Redesigning a helical minibinder against a Prevotella anti-sigma factor antagonist

The surface that the binder covered on this target, an anti-sigma factor antagonist from an unclassified Prevotella, was a mostly helical patch of hydrophobic side chains bordered by charged ones. All structures and binding outcomes described here came from computer prediction rather than measurement.

Target sequence: MDFEVYQIGEQLDSFNSQEVQDGIKAIMDKGSNVVIDMTACDYISSTGLRVLLYSKKVTAAKGLNLYLVGVRDKVKDVMEVTGFNTFFESFSTMEECMEKVKE

Starting binder, 93 residues: GSEEESEEEEALMDLLEALLDVVDDVGESAPDGLSPEEQEILYKILHRFIKRFLKSNPSEDSDKEAYIREFKRYLKENADEIIEEFLEELRRR

In silico complex, binder last:
């Protein structure tokens, strides 16, 4: 299964959301499945959540898979209380994600 | 998955997008914006109202625009309760 990883820095917010969205779009435009590595990410704003939502909508429309890795702490809390976690396949580690992708 | 799951999932994504709009509006109205902790509290409260709305108004059609309008109206009608719960939760913090 063909996939590419995009790593999020310490935060995903209005200051970097366009850059992140463009990077993920480039992966989707190649026809690759997307892995968003959030291991380093300590903060996500509403704008950041929109980037994840955009990515999910576009991958679904293209028949691509989208996976999240390393969602933790406050970011995990935000996604759980909003219900966003139910729409994403999420893995604690990249190793676990790679195992799923190999199916 | 299935076509039925895909339609329900899309409708719920649209409701979550509407929730984000509400959170943004509240943050713009706040004197100094909302702290991360305040945002989490607001998300938690709004998510509970999403669950209540879904229970009373199951998604059954592809008219998602009307469904989202009804949800936004529902939040407006419950605004006083949402504000009271938000303030009460802040006091417990």
């Amino acid at each position: 299964m063909d996939f590419e990883v995009y790593q999020i820095g310490e935060q995903l917010d209005s200051f970097n959301s366009q850059e992140v969205q463009d990077g993920i779009k480039a992966i989707m435009d190649k026809g690759s499945n997307v892995v968003i590595d959030m291991t380093a990410c300590d903060y996500i704003s509403s704008t950041g959540l929109r980037v994840l939502l955009y990515s999910k909508k576009v991958t679904a429309a293209k028949g691509l898979n989208l996976y999240l890795v390393g969602v933790r702490d406050k970011v995990k809390d935000v996604m759980e209380v909003t219900g966003f976690n139910t729409f994403f396949e999420s893995f604690s580690t990249m190793e676990e994600c790679m195992e799923k992708v190999k199916e | 998955g299935s076509e039925e799951e895909s339609e329900e999932e899309e409708a719920l994504m649209d409701l979550l997008e509407a929730l984000l709009d509400v959170v943004d509006d509240v943050g713009e109205s706040a004197p100094d914006g909302l702290s991360p902790e305040e945002q989490e509290i607001l998300y938690k409260i709004l998510h509970r109202f999403i669950k209540r709305f879904l229970k009373s108004n199951p998604s059954e059609d592809s008219d998602k625009e009307a469904y989202i309008r009804e949800f936004k109206r529902y939040l407006k009608e419950n605004a006083d309760e949402i504000i009271e719960e938000f303030l009460e939760e802040l006091r417990r913090r």

The binder's first helix laid Leu12, Met13, Leu16 and Leu20 across the target's Leu49, Leu53, Phe84 and Phe87, while its acidic residues paired with target Arg50 and Lys57. The second helix reached target Tyr43, Val78, Val81 and Thr82. Every substitution below was in the binder, and each mutant was compared with the baseline, the best design up to that point.

Mutant 1. Leu20Glu + Pro36Trp was predicted to be damaging. Binder Leu20 had packed against target Ser46, Leu49, Arg50 and Phe84, and Pro36 against target Tyr43. The mutant could not be placed reliably. Burying a carboxylate in a largely oily site was a plausible cost, although the tryptophan may also have contributed.

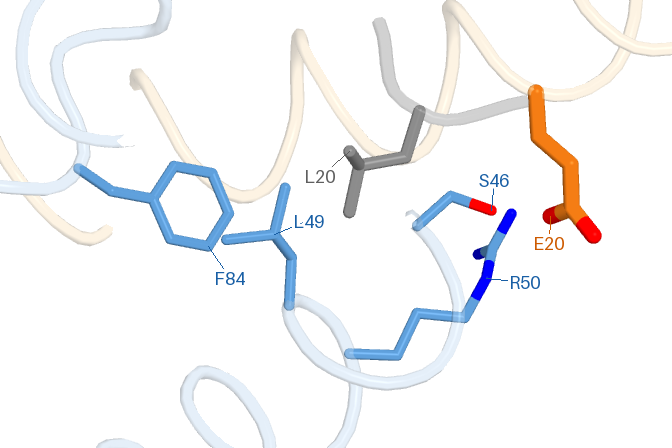
Leu20Glu overlaid on the baseline pose near target Ser46, Leu49, Arg50 and Phe84, with the old side chain gray, the new one orange and target residues blue. These views use one predicted model apiece and draw its polar contacts as dashes; the text counts only contacts that most of the models share.

Mutant 2. Glu40Asp left predicted binding essentially unchanged. Binder Glu40 had sat near the similarly charged target Asp77, and aspartate shortened the side chain while keeping that charge. Its position on the target was uncertain, and the substitution was not kept.

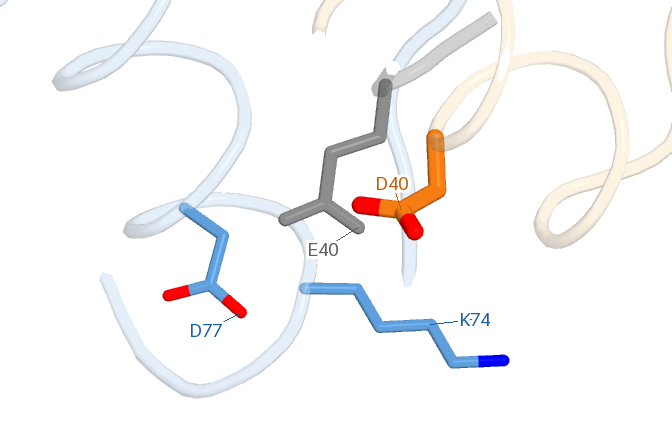
Glu40Asp beside target Lys74 and Asp77.

Mutant 3. With Glu17Leu + Tyr43Ala, predicted binding was reduced. Binder Glu17 had touched target Leu53 and formed a salt bridge with Lys57, while binder Tyr43 had covered target Leu49, Val78 and Thr82. No dependable pose emerged. Losing the ring, the salt bridge or both could have been responsible.

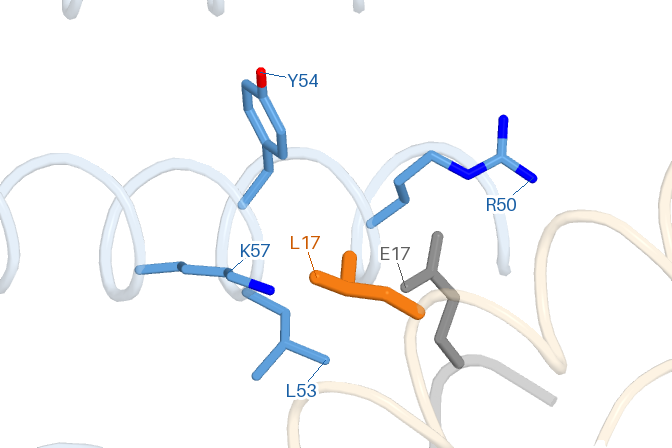
Glu17Leu among target Arg50, Leu53, Tyr54 and Lys57.

Mutant 4. Leu20Arg + Glu40Ile reduced predicted binding. Arginine brought a positive charge to a position that had packed against target Leu49, Phe84 and the already positive Arg50. That mismatch was a likely cause, but the pose was unreliable and the isoleucine's effect could not be separated.

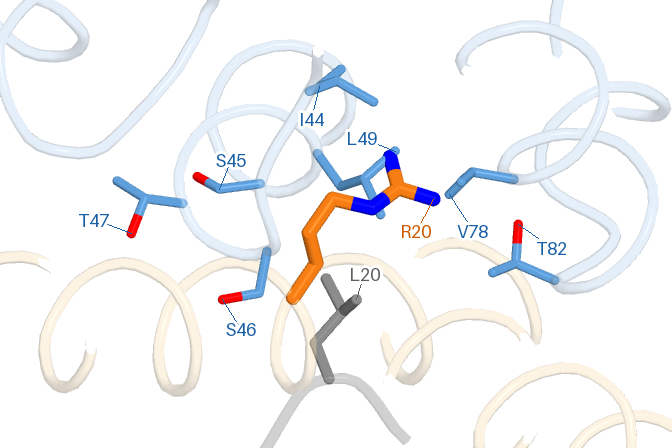
Leu20Arg overlaid on the baseline pose, with target Ser46, Thr47, Leu49, Val78 and Thr82 among the residues drawn.

Mutant 5. Glu17Ile + Glu40Arg was predicted to be tolerated. It gave up the salt bridge to target Lys57 and reversed the charge near target Asp77. The effects may have cancelled or both been small; the binding geometry was too uncertain to tell. The baseline stayed.

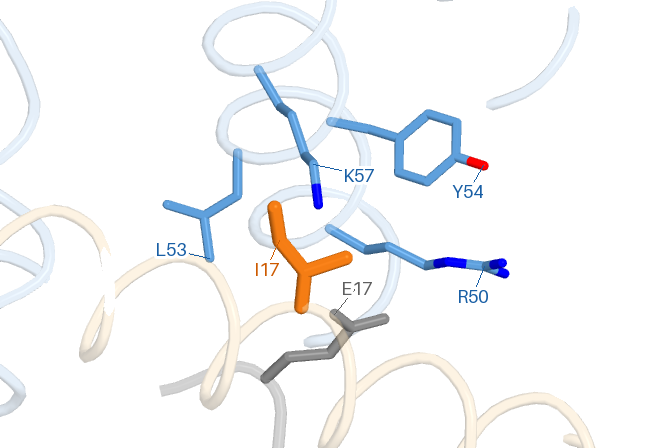
Glu17Ile with target Arg50, Leu53, Tyr54 and Lys57.

Mutant 6. Predicted binding was reduced by Leu20Gly + Lys44Phe, and no convincing arrangement was found. Glycine removed the side chain that had rested on target Leu49 and Phe84, and it also tends to destabilize helices. Binder Lys44 had only grazed target Val81, making position 20 the likelier, though unproven, cause.

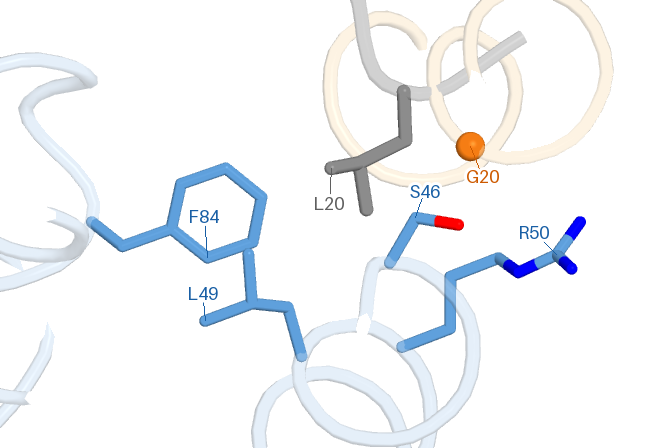
Leu20Gly facing target Ser46, Leu49, Arg50 and Phe84.

Mutant 7. Glu9Leu was tolerated, with predicted binding about the same. Leucine lay against target Phe87 just as glutamate had, suggesting that this contact gained little from extra hydrophobicity. It was not carried forward.

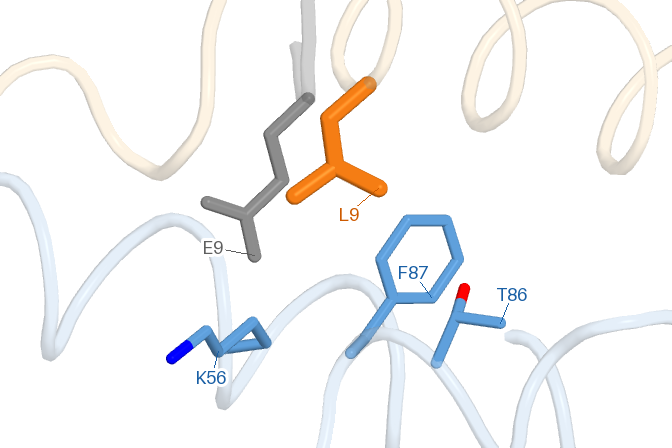
Glu9Leu near target Lys56, Thr86 and Phe87.

Mutant 8. Glu9Arg + Leu20Phe was predicted to be damaging, and its placement was doubtful. Phenylalanine kept binder position 20 hydrophobic, but its rigid ring may have fitted poorly by target Leu49 and Phe84. The new positive charge beside target Phe87 could also have mattered.

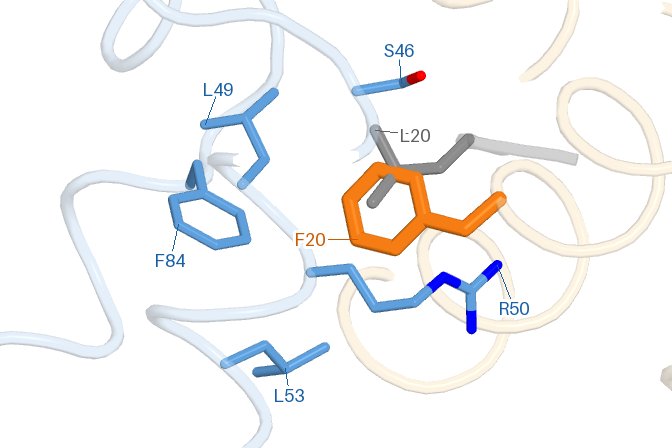
Leu20Phe among target Ser46, Leu49, Arg50, Leu53 and Phe84.

Mutant 9. For Met13Gln + Pro36Arg, predicted binding was reduced. Binder Met13 had nestled among target Leu53, Lys56, Lys57 and Phe87, and Pro36 had touched target Tyr43. Both replacements were more polar and may have suited these contacts less well, though no trustworthy pose showed which mattered.

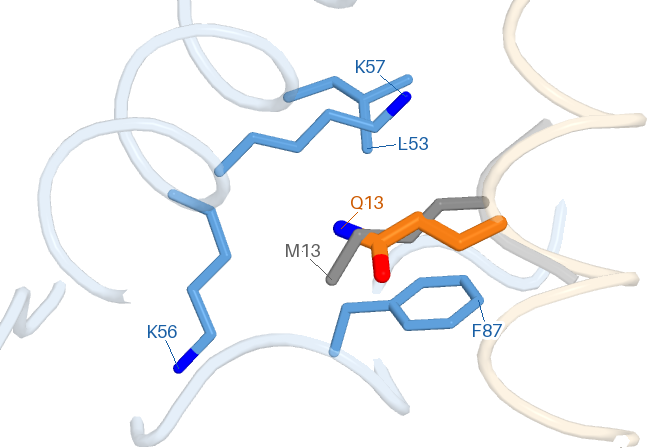
Glutamine replacing Met13 near target Leu53, Lys56, Lys57 and Phe87.

Mutant 10. Glu40Lys made no appreciable difference to predicted binding and was set aside. Lysine could in principle have paired with target Asp77, but the complex was not modelled with confidence. Together with mutant 2, this suggested that the sign of the charge here mattered little.

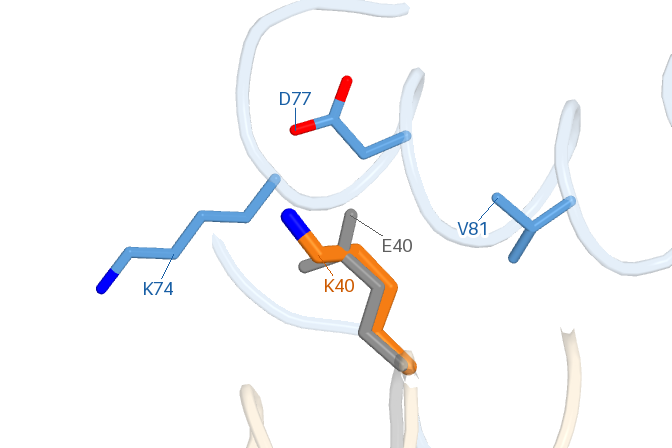
Glu40Lys near target Lys74, Asp77 and Val81.

Mutant 11. Met13Val alone was predicted to be damaging, which tied the loss to this position. The pose was unresolved, but valine, though hydrophobic, was probably too short to span target Leu53 and Phe87 as methionine had.

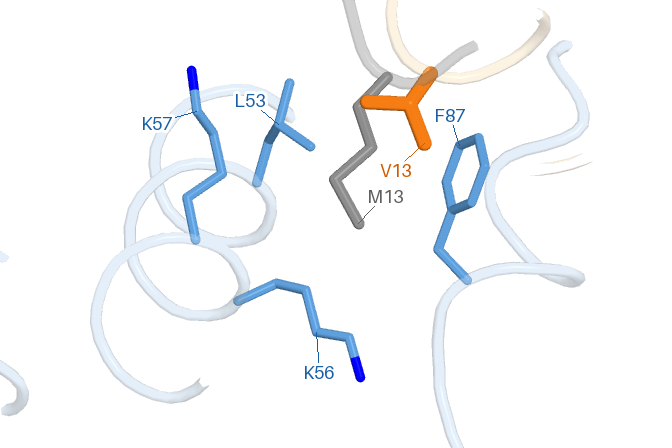
Met13Val with target Leu53, Lys56, Lys57 and Phe87.

Mutant 12. Glu17Arg + Gln39Leu lowered predicted binding. Arginine replaced the binder's partner for target Lys57 with a like charge, whereas Gln39 had merely brushed target Tyr43. Repulsion was a reasonable inference, though the paired substitutions and an uncertain pose left it open.

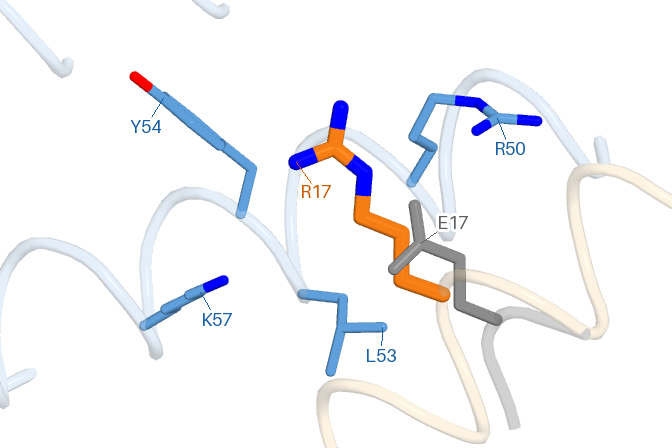
Glu17Arg beside target Arg50, Leu53, Tyr54 and Lys57.

Mutant 13. Met13Ala + Asp21Gln was predicted to be damaging and yielded no reliable complex. Alanine removed most of the side chain that had met target Leu53 and Phe87, and glutamine removed the charge behind a salt bridge to target Arg50. Either could have hurt; the first echoed mutant 11.

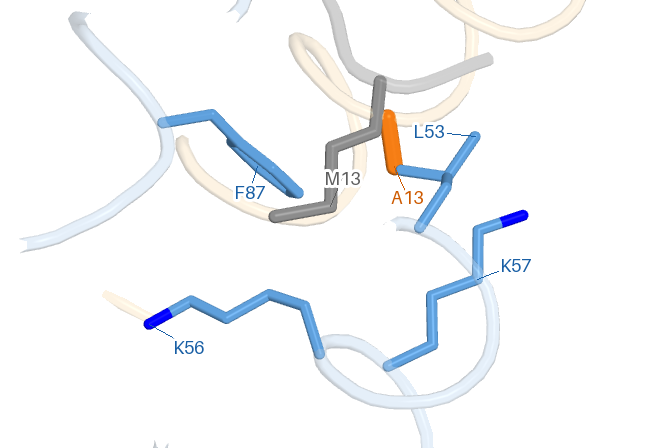
Met13Ala facing target Leu53, Lys56, Lys57 and Phe87.

Mutant 14. Pro36Phe + Glu40Leu greatly improved predicted binding and became the baseline. Where proline had touched only target Tyr43, phenylalanine also reached Lys74 and Val78. Leucine removed the like charge near target Asp77 and packed against Asp77, Val78 and Val81. The gain probably came from wider hydrophobic coverage, since removing the negative charge had not helped in mutant 10. Neither substitution was tested alone, so the credit belonged to the pair.

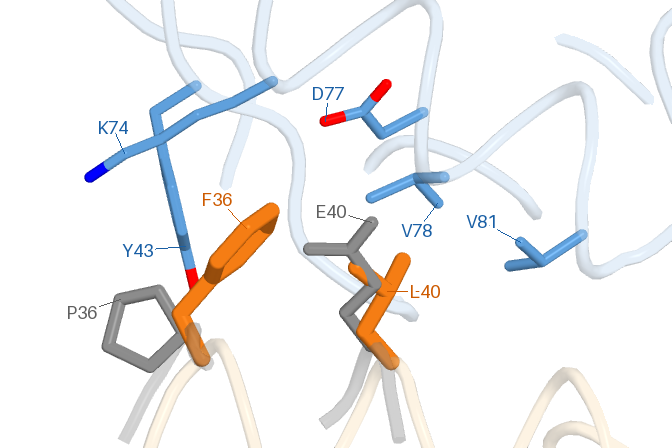
Pro36Phe + Glu40Leu with target Tyr43, Lys74, Asp77, Val78 and Val81.

Mutant 15. Predicted binding was about unchanged by Glu17Tyr + Glu60Ala, and the baseline stood. Tyrosine kept the contact with target Leu53 and traded the Lys57 salt bridge for packing against Arg50, apparently an even exchange. Binder position 60, in a loop, made no consistent target contact before or after.

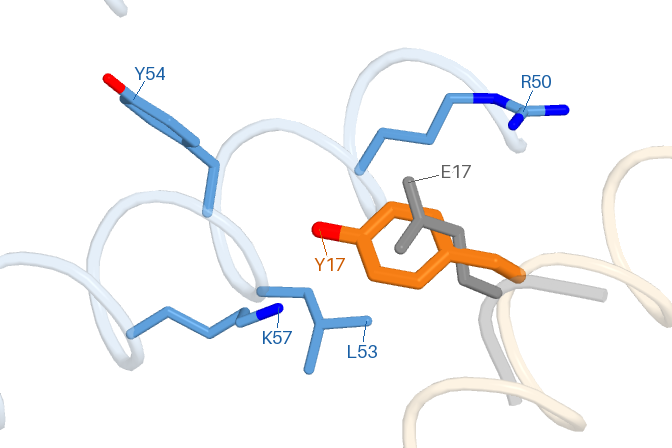
Glu17Tyr among target Arg50, Leu53, Tyr54 and Lys57.

Mutant 16. Leu19Met + Lys44Arg was predicted to be advantageous, and both substitutions were carried forward. Binder Leu19 had made no stable target contact, but the longer, flexible methionine reached target Thr82. Arginine rested on target Val81, as lysine had in the baseline, while binder Tyr43 lost contact with target Val78. The added reach may have helped, although neither substitution was isolated.

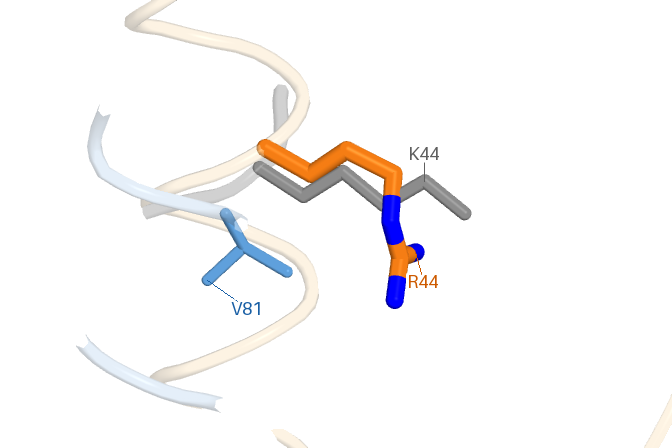
Lys44Arg next to target Val81.

Mutant 17. Leu16Val improved predicted binding and was kept. Valine packed against target Phe84 and Phe87, as leucine had, and binder Leu20 no longer touched target Ser46. These contacts did not explain the gain, though a smaller side chain may have let the helix settle more comfortably.

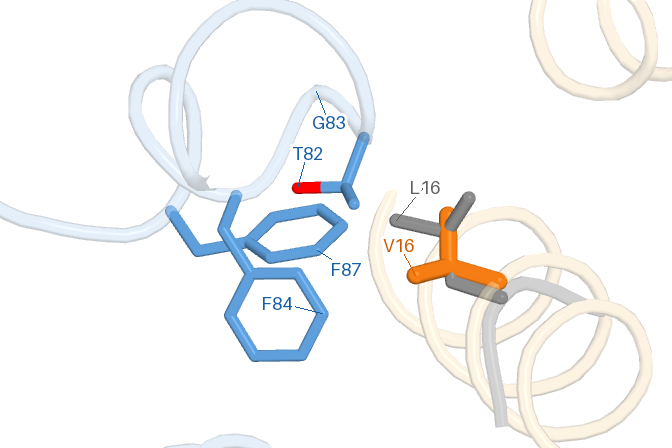
Leu16Val near target Thr82, Gly83, Phe84 and Phe87.

The best design overall was mutant 17, carrying Leu16Val + Leu19Met + Pro36Phe + Glu40Leu + Lys44Arg. Its predicted binding was greatly improved over the start, and its interface was modelled with confidence.

Final binder: GSEEESEEEEALMDLVEAMLDVVDDVGESAPDGLSFEEQLILYRILHRFIKRFLKSNPSEDSDKEAYIREFKRYLKENADEIIEEFLEELRRR

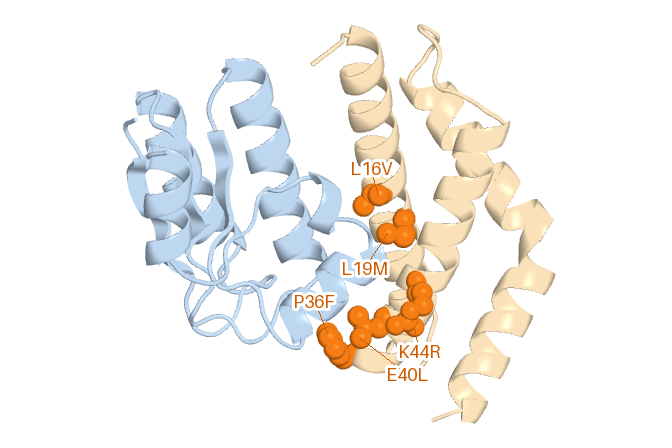
The final complex, with the target pale blue, the binder pale orange and the side chains that differ from the start shown as orange spheres.

On this target, the predictions favored hydrophobic coverage by two helices, with each side chain sized to its site. On the binder's first helix, that meant a long Met13 against target Leu53 and Phe87, a compact Val16 against Phe84 and Phe87, and Leu20 against Leu49 and Phe84. On the second, the largest gain came from aromatic Phe36 together with aliphatic Leu40, over the target patch around Tyr43 and Val78. Binder Tyr43 and His47, with the jointly introduced Met19 and Arg44, covered target Val81 and Thr82.

Acidic residues complemented the target's basic border in the final model, with binder Asp21 and Asp24 pairing with Arg50, and Asp14 and Glu17 with Lys57, although the Glu17 salt bridge appeared dispensable. The predictions argued against shortening Met13 and gave no reward for merely swapping charges at position 40. They also cautioned against replacing Leu20 with a charged residue, glycine or phenylalanine, removing the ring of binder Tyr43, or placing arginine opposite target Lys57, though each of those was seen only alongside another substitution.